# Engineering an antibody Fv against a clostridial copper chaperone

The binder covers a largely helical surface of a copper chaperone from Clostridia, where hydrophobic side chains lie among acidic residues and asparagines, with loops alongside. The structures and binding changes described here are computational predictions, none confirmed by experiment.

Target sequence: MKISIKINNLNKSTDVTTIRNILTNEEGIVACEISKAKKEVQIVYDNLTISSEDIINLIEMAGYMIES

Starting Fv: VH: QVQLVQSGAEVKKPGSSVKVSCKASGYTFGGSFVSWVRQAPGQGLEYLGYIQPNVGYTNYNDKFKGRVTITADKSTSTAYMELSSLRSEDTAVYYCARHTVLPSAGYIMVWGQGTMVTVSS VL: DVVMTQSPLSLPVTLGQPASISCRSSQSLVNVLGKNYLYWFQQRPGQSPRRLIYKGSNLASGVPDRFSGSGSGTDFTLKISRVEAEDVGVYYCMQMRQLPHTFGQGTKLEIK

Predicted complex (target, then binder):
Amino acid sequence: MKISIKINNLNKSTDVTTIRNILTNEEGIVACEISKAKKEVQIVYDNLTISSEDIINLIEMAGYMIES
Amino acid sequence: QVQLVQSGAEVKKPGSSVKVSCKASGYTFGGSFVSWVRQAPGQGLEYLGYIQPNVGYTNYNDKFKGRVTITADKSTSTAYMELSSLRSEDTAVYYCARHTVLPSAGYIMVWGQGTMVTVSS
Amino acid sequence: DVVMTQSPLSLPVTLGQPASISCRSSQSLVNVLGKNYLYWFQQRPGQSPRRLIYKGSNLASGVPDRFSGSGSGTDFTLKISRVEAEDVGVYYCMQMRQLPHTFGQGTKLEIK
Repeated sequence: MKISIKINNLNKSTDVTTIRNILTNEEGIVACEISKAKKEVQIVYDNLTISSEDIINLIEMAGYMIES
Repeated sequence: QVQLVQSGAEVKKPGSSVKVSCKASGYTFGGSFVSWVRQAPGQGLEYLGYIQPNVGYTNYNDKFKGRVTITADKSTSTAYMELSSLRSEDTAVYYCARHTVLPSAGYIMVWGQGTMVTVSS
Repeated sequence: DVVMTQSPLSLPVTLGQPASISCRSSQSLVNVLGKNYLYWFQQRPGQSPRRLIYKGSNLASGVPDRFSGSGSGTDFTLKISRVEAEDVGVYYCMQMRQLPHTFGQGTKLEIK
């Protein structure tokens, strides 16, 4: 499964590192690609192991604001 | 049964530092995050910050940024909160709390027993 | 910072009667999935806080079903359908939508 998430406050290179580390620490995340320029995270995941709601909650709990 | 056991009460002078420990037992330490919250006598609850032990990611309340340091030692299942440049208004009970944010795993909130820190001249 | 405002701050209640506590946030607590990042905690005298309600309306494990949470966006309510003696304590709302996480001032529930 693949999801693309826009993040309003993805501004610093430390934000990229933080989001990557949080996501890749979780079982079921296969790959993630983060663009600071586009303020966007693309995530490939195993939906039998982790849900898109889980992924959104992980990002939001780290203090990032997701666009609808 | 998950338990969080905090270090004992401390009496400190202004300008010094305090480091409070929070040891987890009965469950995997690194699979969630640990928050730190304080409560001054007769007052409400105030958020200090948190750590996710598996990755070492921290966040701090800007009110305390520069004075608060939160760390974790996965080998001992222990989180630490250090508050420097202590003032009398830092007199409070300091709590650690553990929970997961993953909805599919459910929300678990376990609080430590609290650590009284008294700052007096 | 998101300001959390509780009312009333003091709530004397007769045993067996309902109680209602309001919590208002200065900013919306709803995310893109429509989930409200609002939590209710109970602190009995001399004890650590315990979670009652998570994400606006979900009852935490081990909490009696006489407790319920409702509301969305900026206005939230904790209800106790029939107050019991063990419900005495201070109730806090907390938001986890934005950092820093912030608490309401607390509502002291007493039996009159």

The prefixes H: and L: mark the binder's heavy and light chains; unprefixed residues belong to the target. Numbering is sequential along each chain. Each round tests a substitution against the parent sequence, meaning the best design so far.

## Round 1: L:N31L

In CDR-L1, L:N31 lies against E60 and hydrogen-bonds to it. With leucine here, the Fv is predicted to bind far more loosely, so asparagine stays. The variant cannot be placed reliably on the target. Leucine is similar in size but cannot donate a side-chain hydrogen bond, which may leave the carboxylate short of a partner.

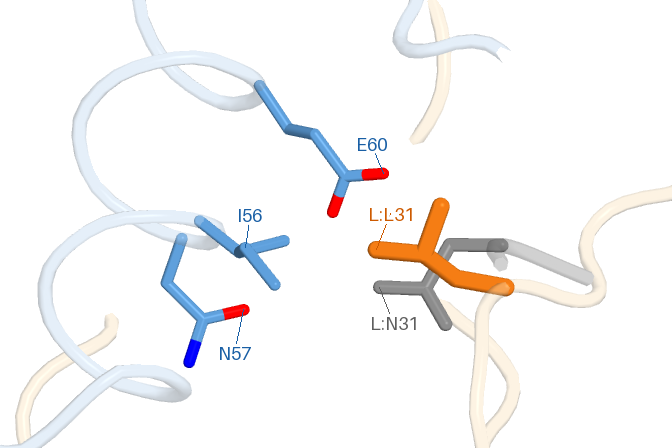
L:N31L overlaid on the parent's pose near target I56, N57 and E60, with the old side chain gray, the new one orange and target residues blue. Only one of the repeated predictions is pictured each time, with dashes for its possible hydrogen bonds; the text counts only contacts that most of the models share.

## Round 2: L:Y37P

L:Y37, in the same loop, hydrogen-bonds to N57 and E60. The computed effect of proline on binding is unfavorable, and tyrosine is kept. No dependable binding geometry emerges. Proline lacks the hydroxyl and restricts the backbone; either could contribute.

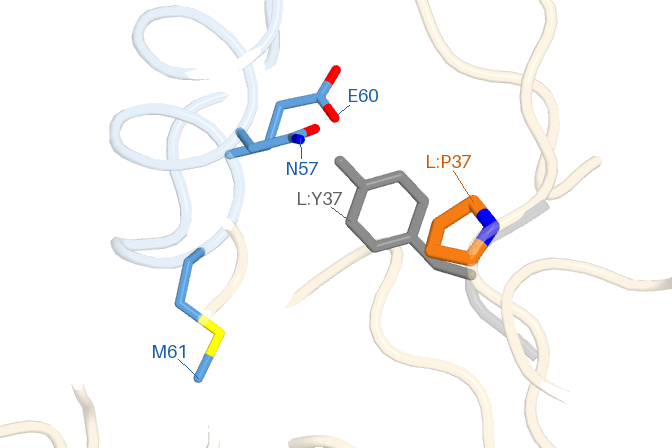
L:Y37P with target N57, E60 and M61.

## Round 3: H:P103K

H:P103 in CDR-H3 rests against E53, D54 and N57. Carrying lysine, the binder shows better predicted binding than the parent sequence, and H:P103K is carried forward. The new residue's backbone hydrogen-bonds to D54, while H:Y107 gains a bond to E53. Lysine supplies the backbone NH that proline lacks, and its positive charge may also suit this acidic patch.

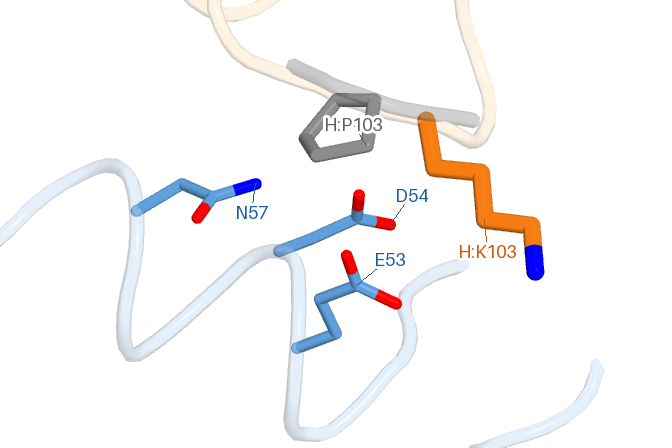
H:P103K with target E53, D54 and N57.

## Round 4: L:Y37D

L:Y37 still bonds to N57 and E60. Introducing aspartate lowers the predicted affinity, so the parent sequence stands. The new carboxylate sits close to E60, and L:N31 loses its hold on that residue. Charge repulsion probably compounds the loss of the hydroxyl, which proline also lacks.

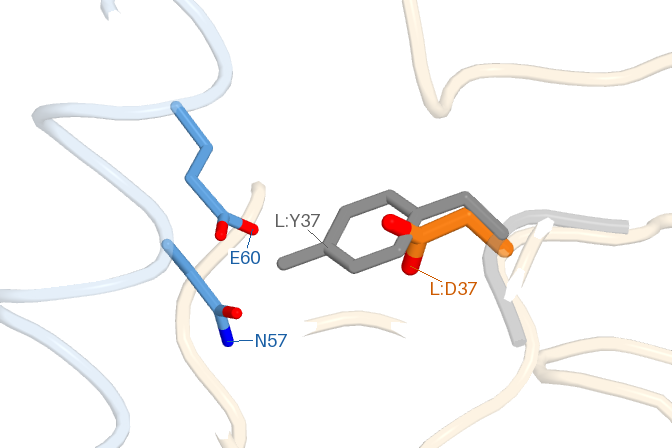
L:Y37D with target N57 and E60.

## Round 5: H:F33D

The ring of H:F33 in CDR-H1 lies against M61. The aspartate variant is expected to bind much more weakly and is dropped. Aspartate hardly reaches M61, and H:S104 loses a hydrogen bond to D54. The likely cost is exchanging hydrophobic packing for a charge beside a nonpolar side chain.

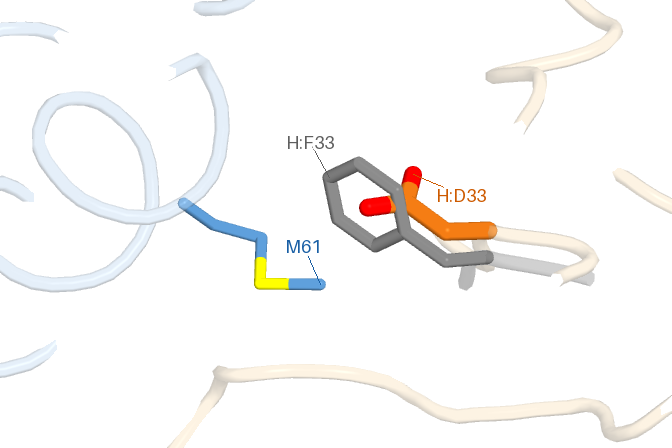
H:F33D with target M61.

## Round 6: H:G30Y

H:G30 in CDR-H1 only grazes E26. Tyrosine has an adverse effect on modelled binding, so glycine remains. Contact with E26 stays marginal, and the contacts do not explain the decline.

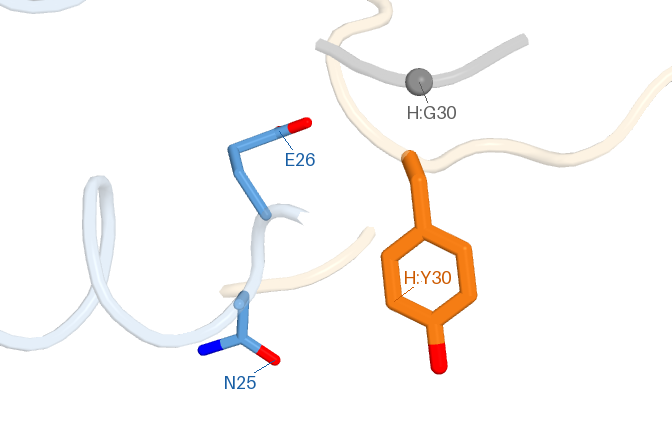
H:G30Y with target N25 and E26.

## Round 7: H:Y107L

H:Y107 in CDR-H3 hydrogen-bonds to E53. With leucine, predicted binding is impaired relative to the parent sequence, which is retained. Leucine makes no lasting target contact, and H:S104 loses both its bonds to D54. The tyrosine may therefore help position the loop as well as engage E53.

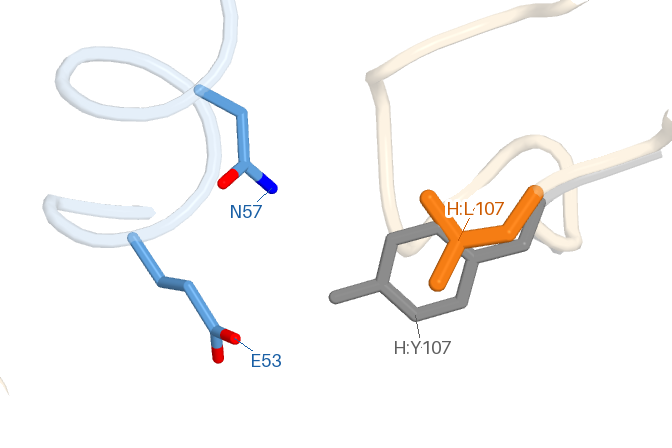
H:Y107L with target E53 and N57.

## Round 8: H:L102G

H:L102, also in CDR-H3, nestles against D54 and L58. Introducing glycine sharply lowers the computed affinity, and leucine is kept. The variant's placement is uncertain, but deleting the side chain presumably removes packing and makes the loop more flexible.

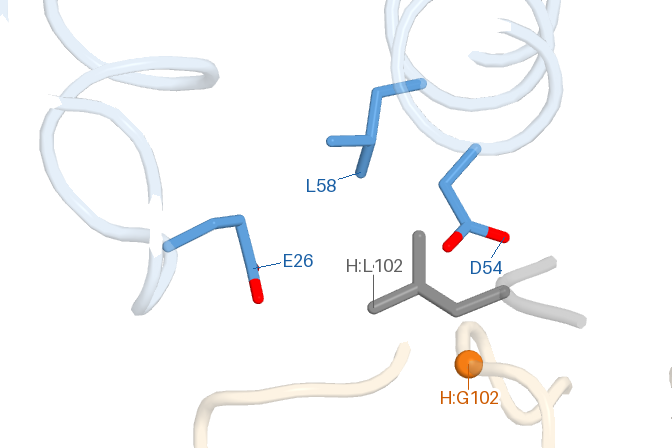
H:L102G overlaid on the parent's pose, with target E26, D54 and L58.

## Round 9: H:N54Y

H:N54 in CDR-H2 makes only glancing contact with N25. The tyrosine variant is predicted to bind about as well as the parent sequence and is not adopted. The ring likewise just brushes N25, and the backbone bond from H:S104 to D54 disappears. This position seems peripheral enough to tolerate extra bulk.

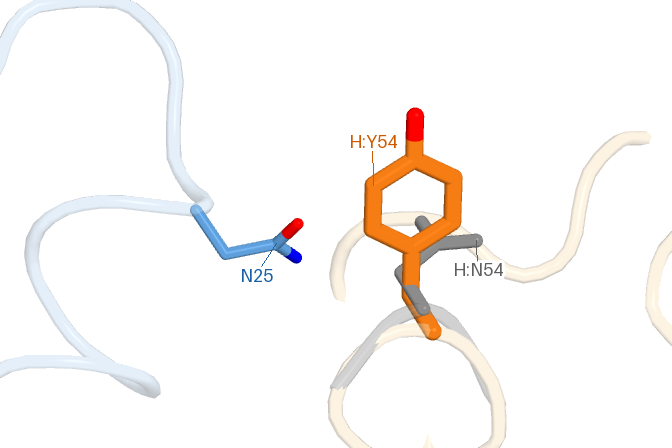
H:N54Y with target N25.

## Round 10: L:R97Y

L:R97 in CDR-L3 forms a salt bridge with E60 and leans on M65. The computed effect of tyrosine on binding is essentially nil, and arginine stays. Tyrosine preserves the M65 contact without the salt bridge. That ion pair may contribute little, perhaps because E60 has other partners in L:N31 and L:Y37.

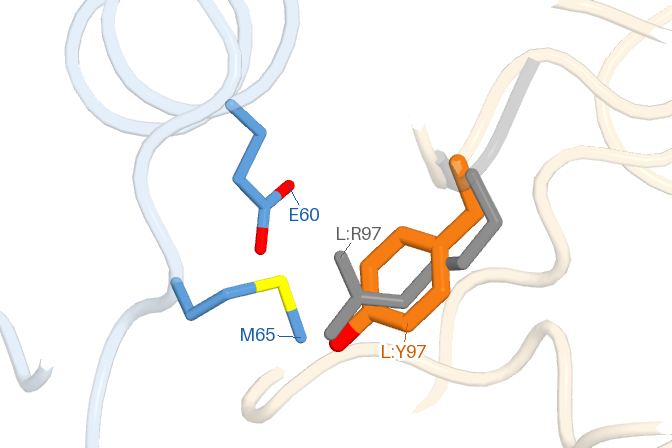
L:R97Y with target E60 and M65.

## Round 11: L:L33R

L:L33 in CDR-L1 touches E53 and I56. Carrying arginine, the binder is about unchanged in predicted binding, so the parent sequence continues. Arginine keeps the I56 contact but forms no salt bridge with E53. H:S104 loses its backbone bond to D54, and L:V32 its contact with S68. Arginine's aliphatic stem may stand in adequately for leucine.

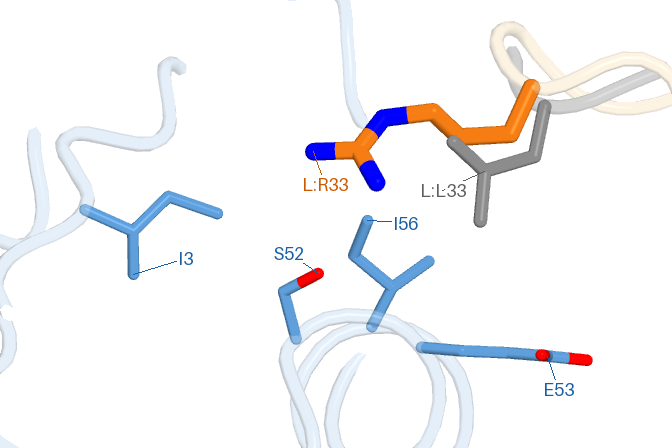
L:L33R with target I3, S52, E53 and I56.

## Round 12: H:Y107V

Valine now replaces H:Y107, the hydrogen-bond partner of E53. The substitution greatly reduces the expected affinity and is discarded. Valine finds no stable target contact, both H:S104 bonds to D54 vanish, and H:Y50 no longer packs against M61. As with leucine, an aliphatic side chain seems unable to replace tyrosine's reach and hydroxyl.

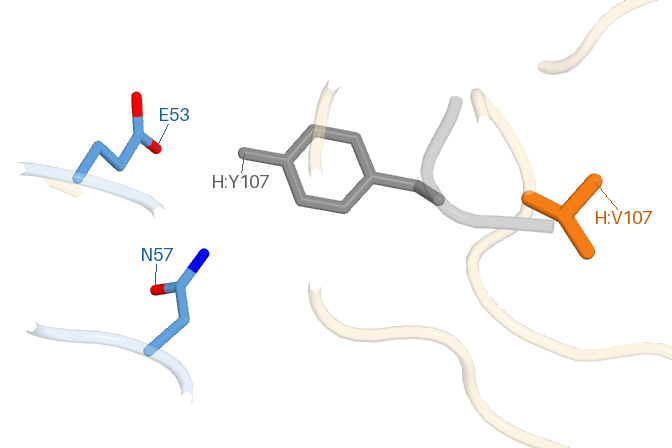
H:Y107V with target E53 and N57.

## Round 13: H:Q52Y

H:Q52 in CDR-H2 sits against I22. With tyrosine, the Fv is predicted to bind far more tightly, and H:Q52Y joins H:P103K in the parent sequence. Tyrosine packs against I22 and E26 and hydrogen-bonds to E26 and the I22 backbone. H:N54 also gains a bond to the N25 backbone. A broad ring with a polar tip appears well matched to this partly hydrophobic, partly acidic patch.

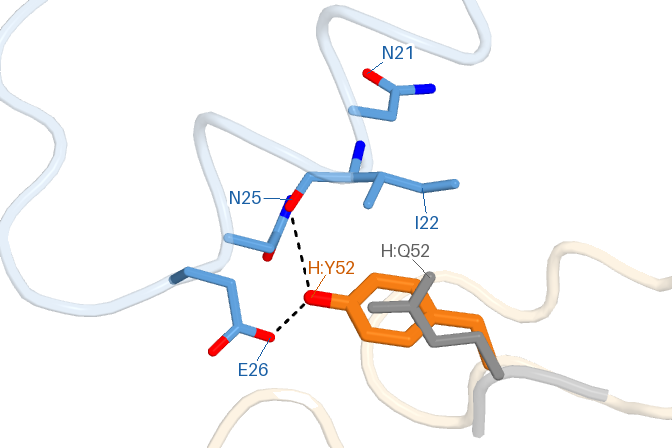
H:Q52Y with target N21, I22, N25 and E26.

## Round 14: H:N54S

H:N54 now hydrogen-bonds to the N25 backbone. Serine has a roughly neutral effect on modelled binding and is not carried forward. Both it and H:Y52 form hydrogen bonds to N25, which plausibly offset the lost backbone interaction.

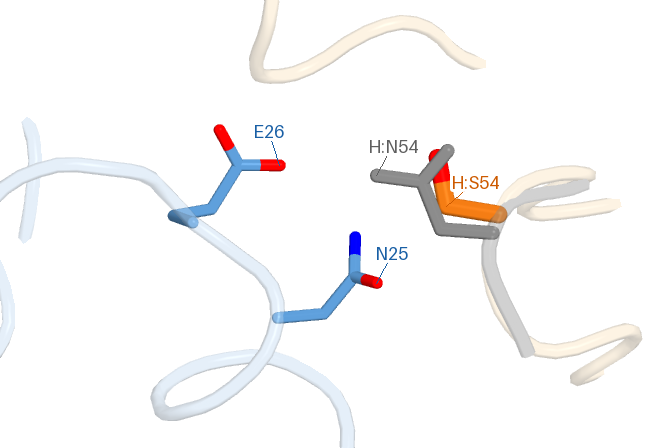
H:N54S with target N25 and E26.

## Round 15: H:S104D

H:S104 in CDR-H3 bonds to D54 through both backbone and side chain. Carrying aspartate, the binder is severely impaired in predicted binding, so serine remains. Aspartate makes no persistent target contact. Although L:K55 gains a salt bridge with E53, three hydrogen bonds are lost elsewhere: H:G31 to E26, H:Y52 to I22 and H:N54 to N25. Repulsion from D54 probably shifts the Fv on the target.

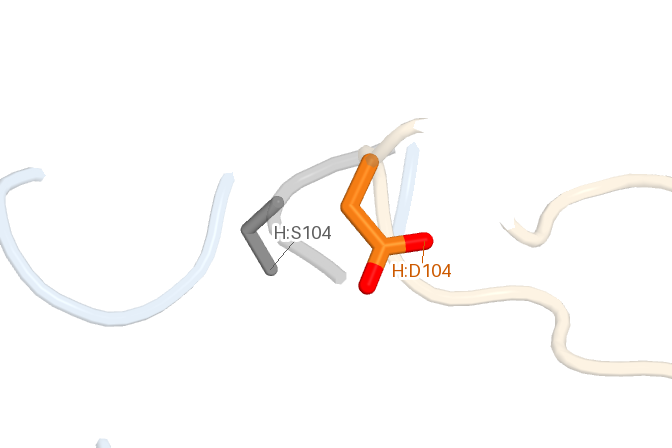
H:S104D, with the parent binder overlaid on the variant's pose.

## The design with H:P103K and H:Q52Y

The best design overall carries these two substitutions and is predicted to bind far better than the starting Fv. Its interface is modelled with confidence and includes a salt bridge between H:K103 and E53.

Final Fv: VH: QVQLVQSGAEVKKPGSSVKVSCKASGYTFGGSFVSWVRQAPGQGLEYLGYIYPNVGYTNYNDKFKGRVTITADKSTSTAYMELSSLRSEDTAVYYCARHTVLKSAGYIMVWGQGTMVTVSS VL: DVVMTQSPLSLPVTLGQPASISCRSSQSLVNVLGKNYLYWFQQRPGQSPRRLIYKGSNLASGVPDRFSGSGSGTDFTLKISRVEAEDVGVYYCMQMRQLPHTFGQGTKLEIK

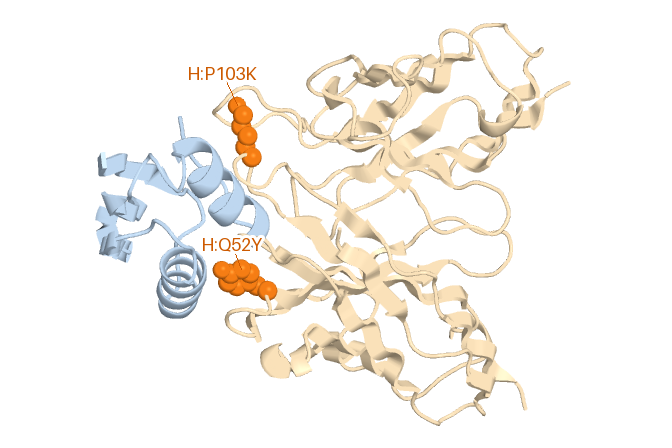
The final complex, with the target pale blue, the binder pale orange and the side chains from H:Q52Y and H:P103K as orange spheres.

## What the target asks of a binder

The predictions favor hydrophobic side chains over L58 and M61, as at H:F33 and H:L102, and a tyrosine at H:52 spanning I22 and E26. At E53 and D54, they favor hydrogen-bond donors: lysine with its free backbone NH at H:103, serine at H:104 and tyrosine at H:107. Around N57 and E60, they favor the neutral donors L:N31 and L:Y37.

H:54, L:33 and L:97 tolerate the replacements tried, without predicted gain, so a positive charge near an acid is not automatically useful. The predictions argue against placing carboxylates beside D54, E60 or M61, removing the donor groups, stripping the side chain from H:102, or replacing H:G30 with a bulky ring.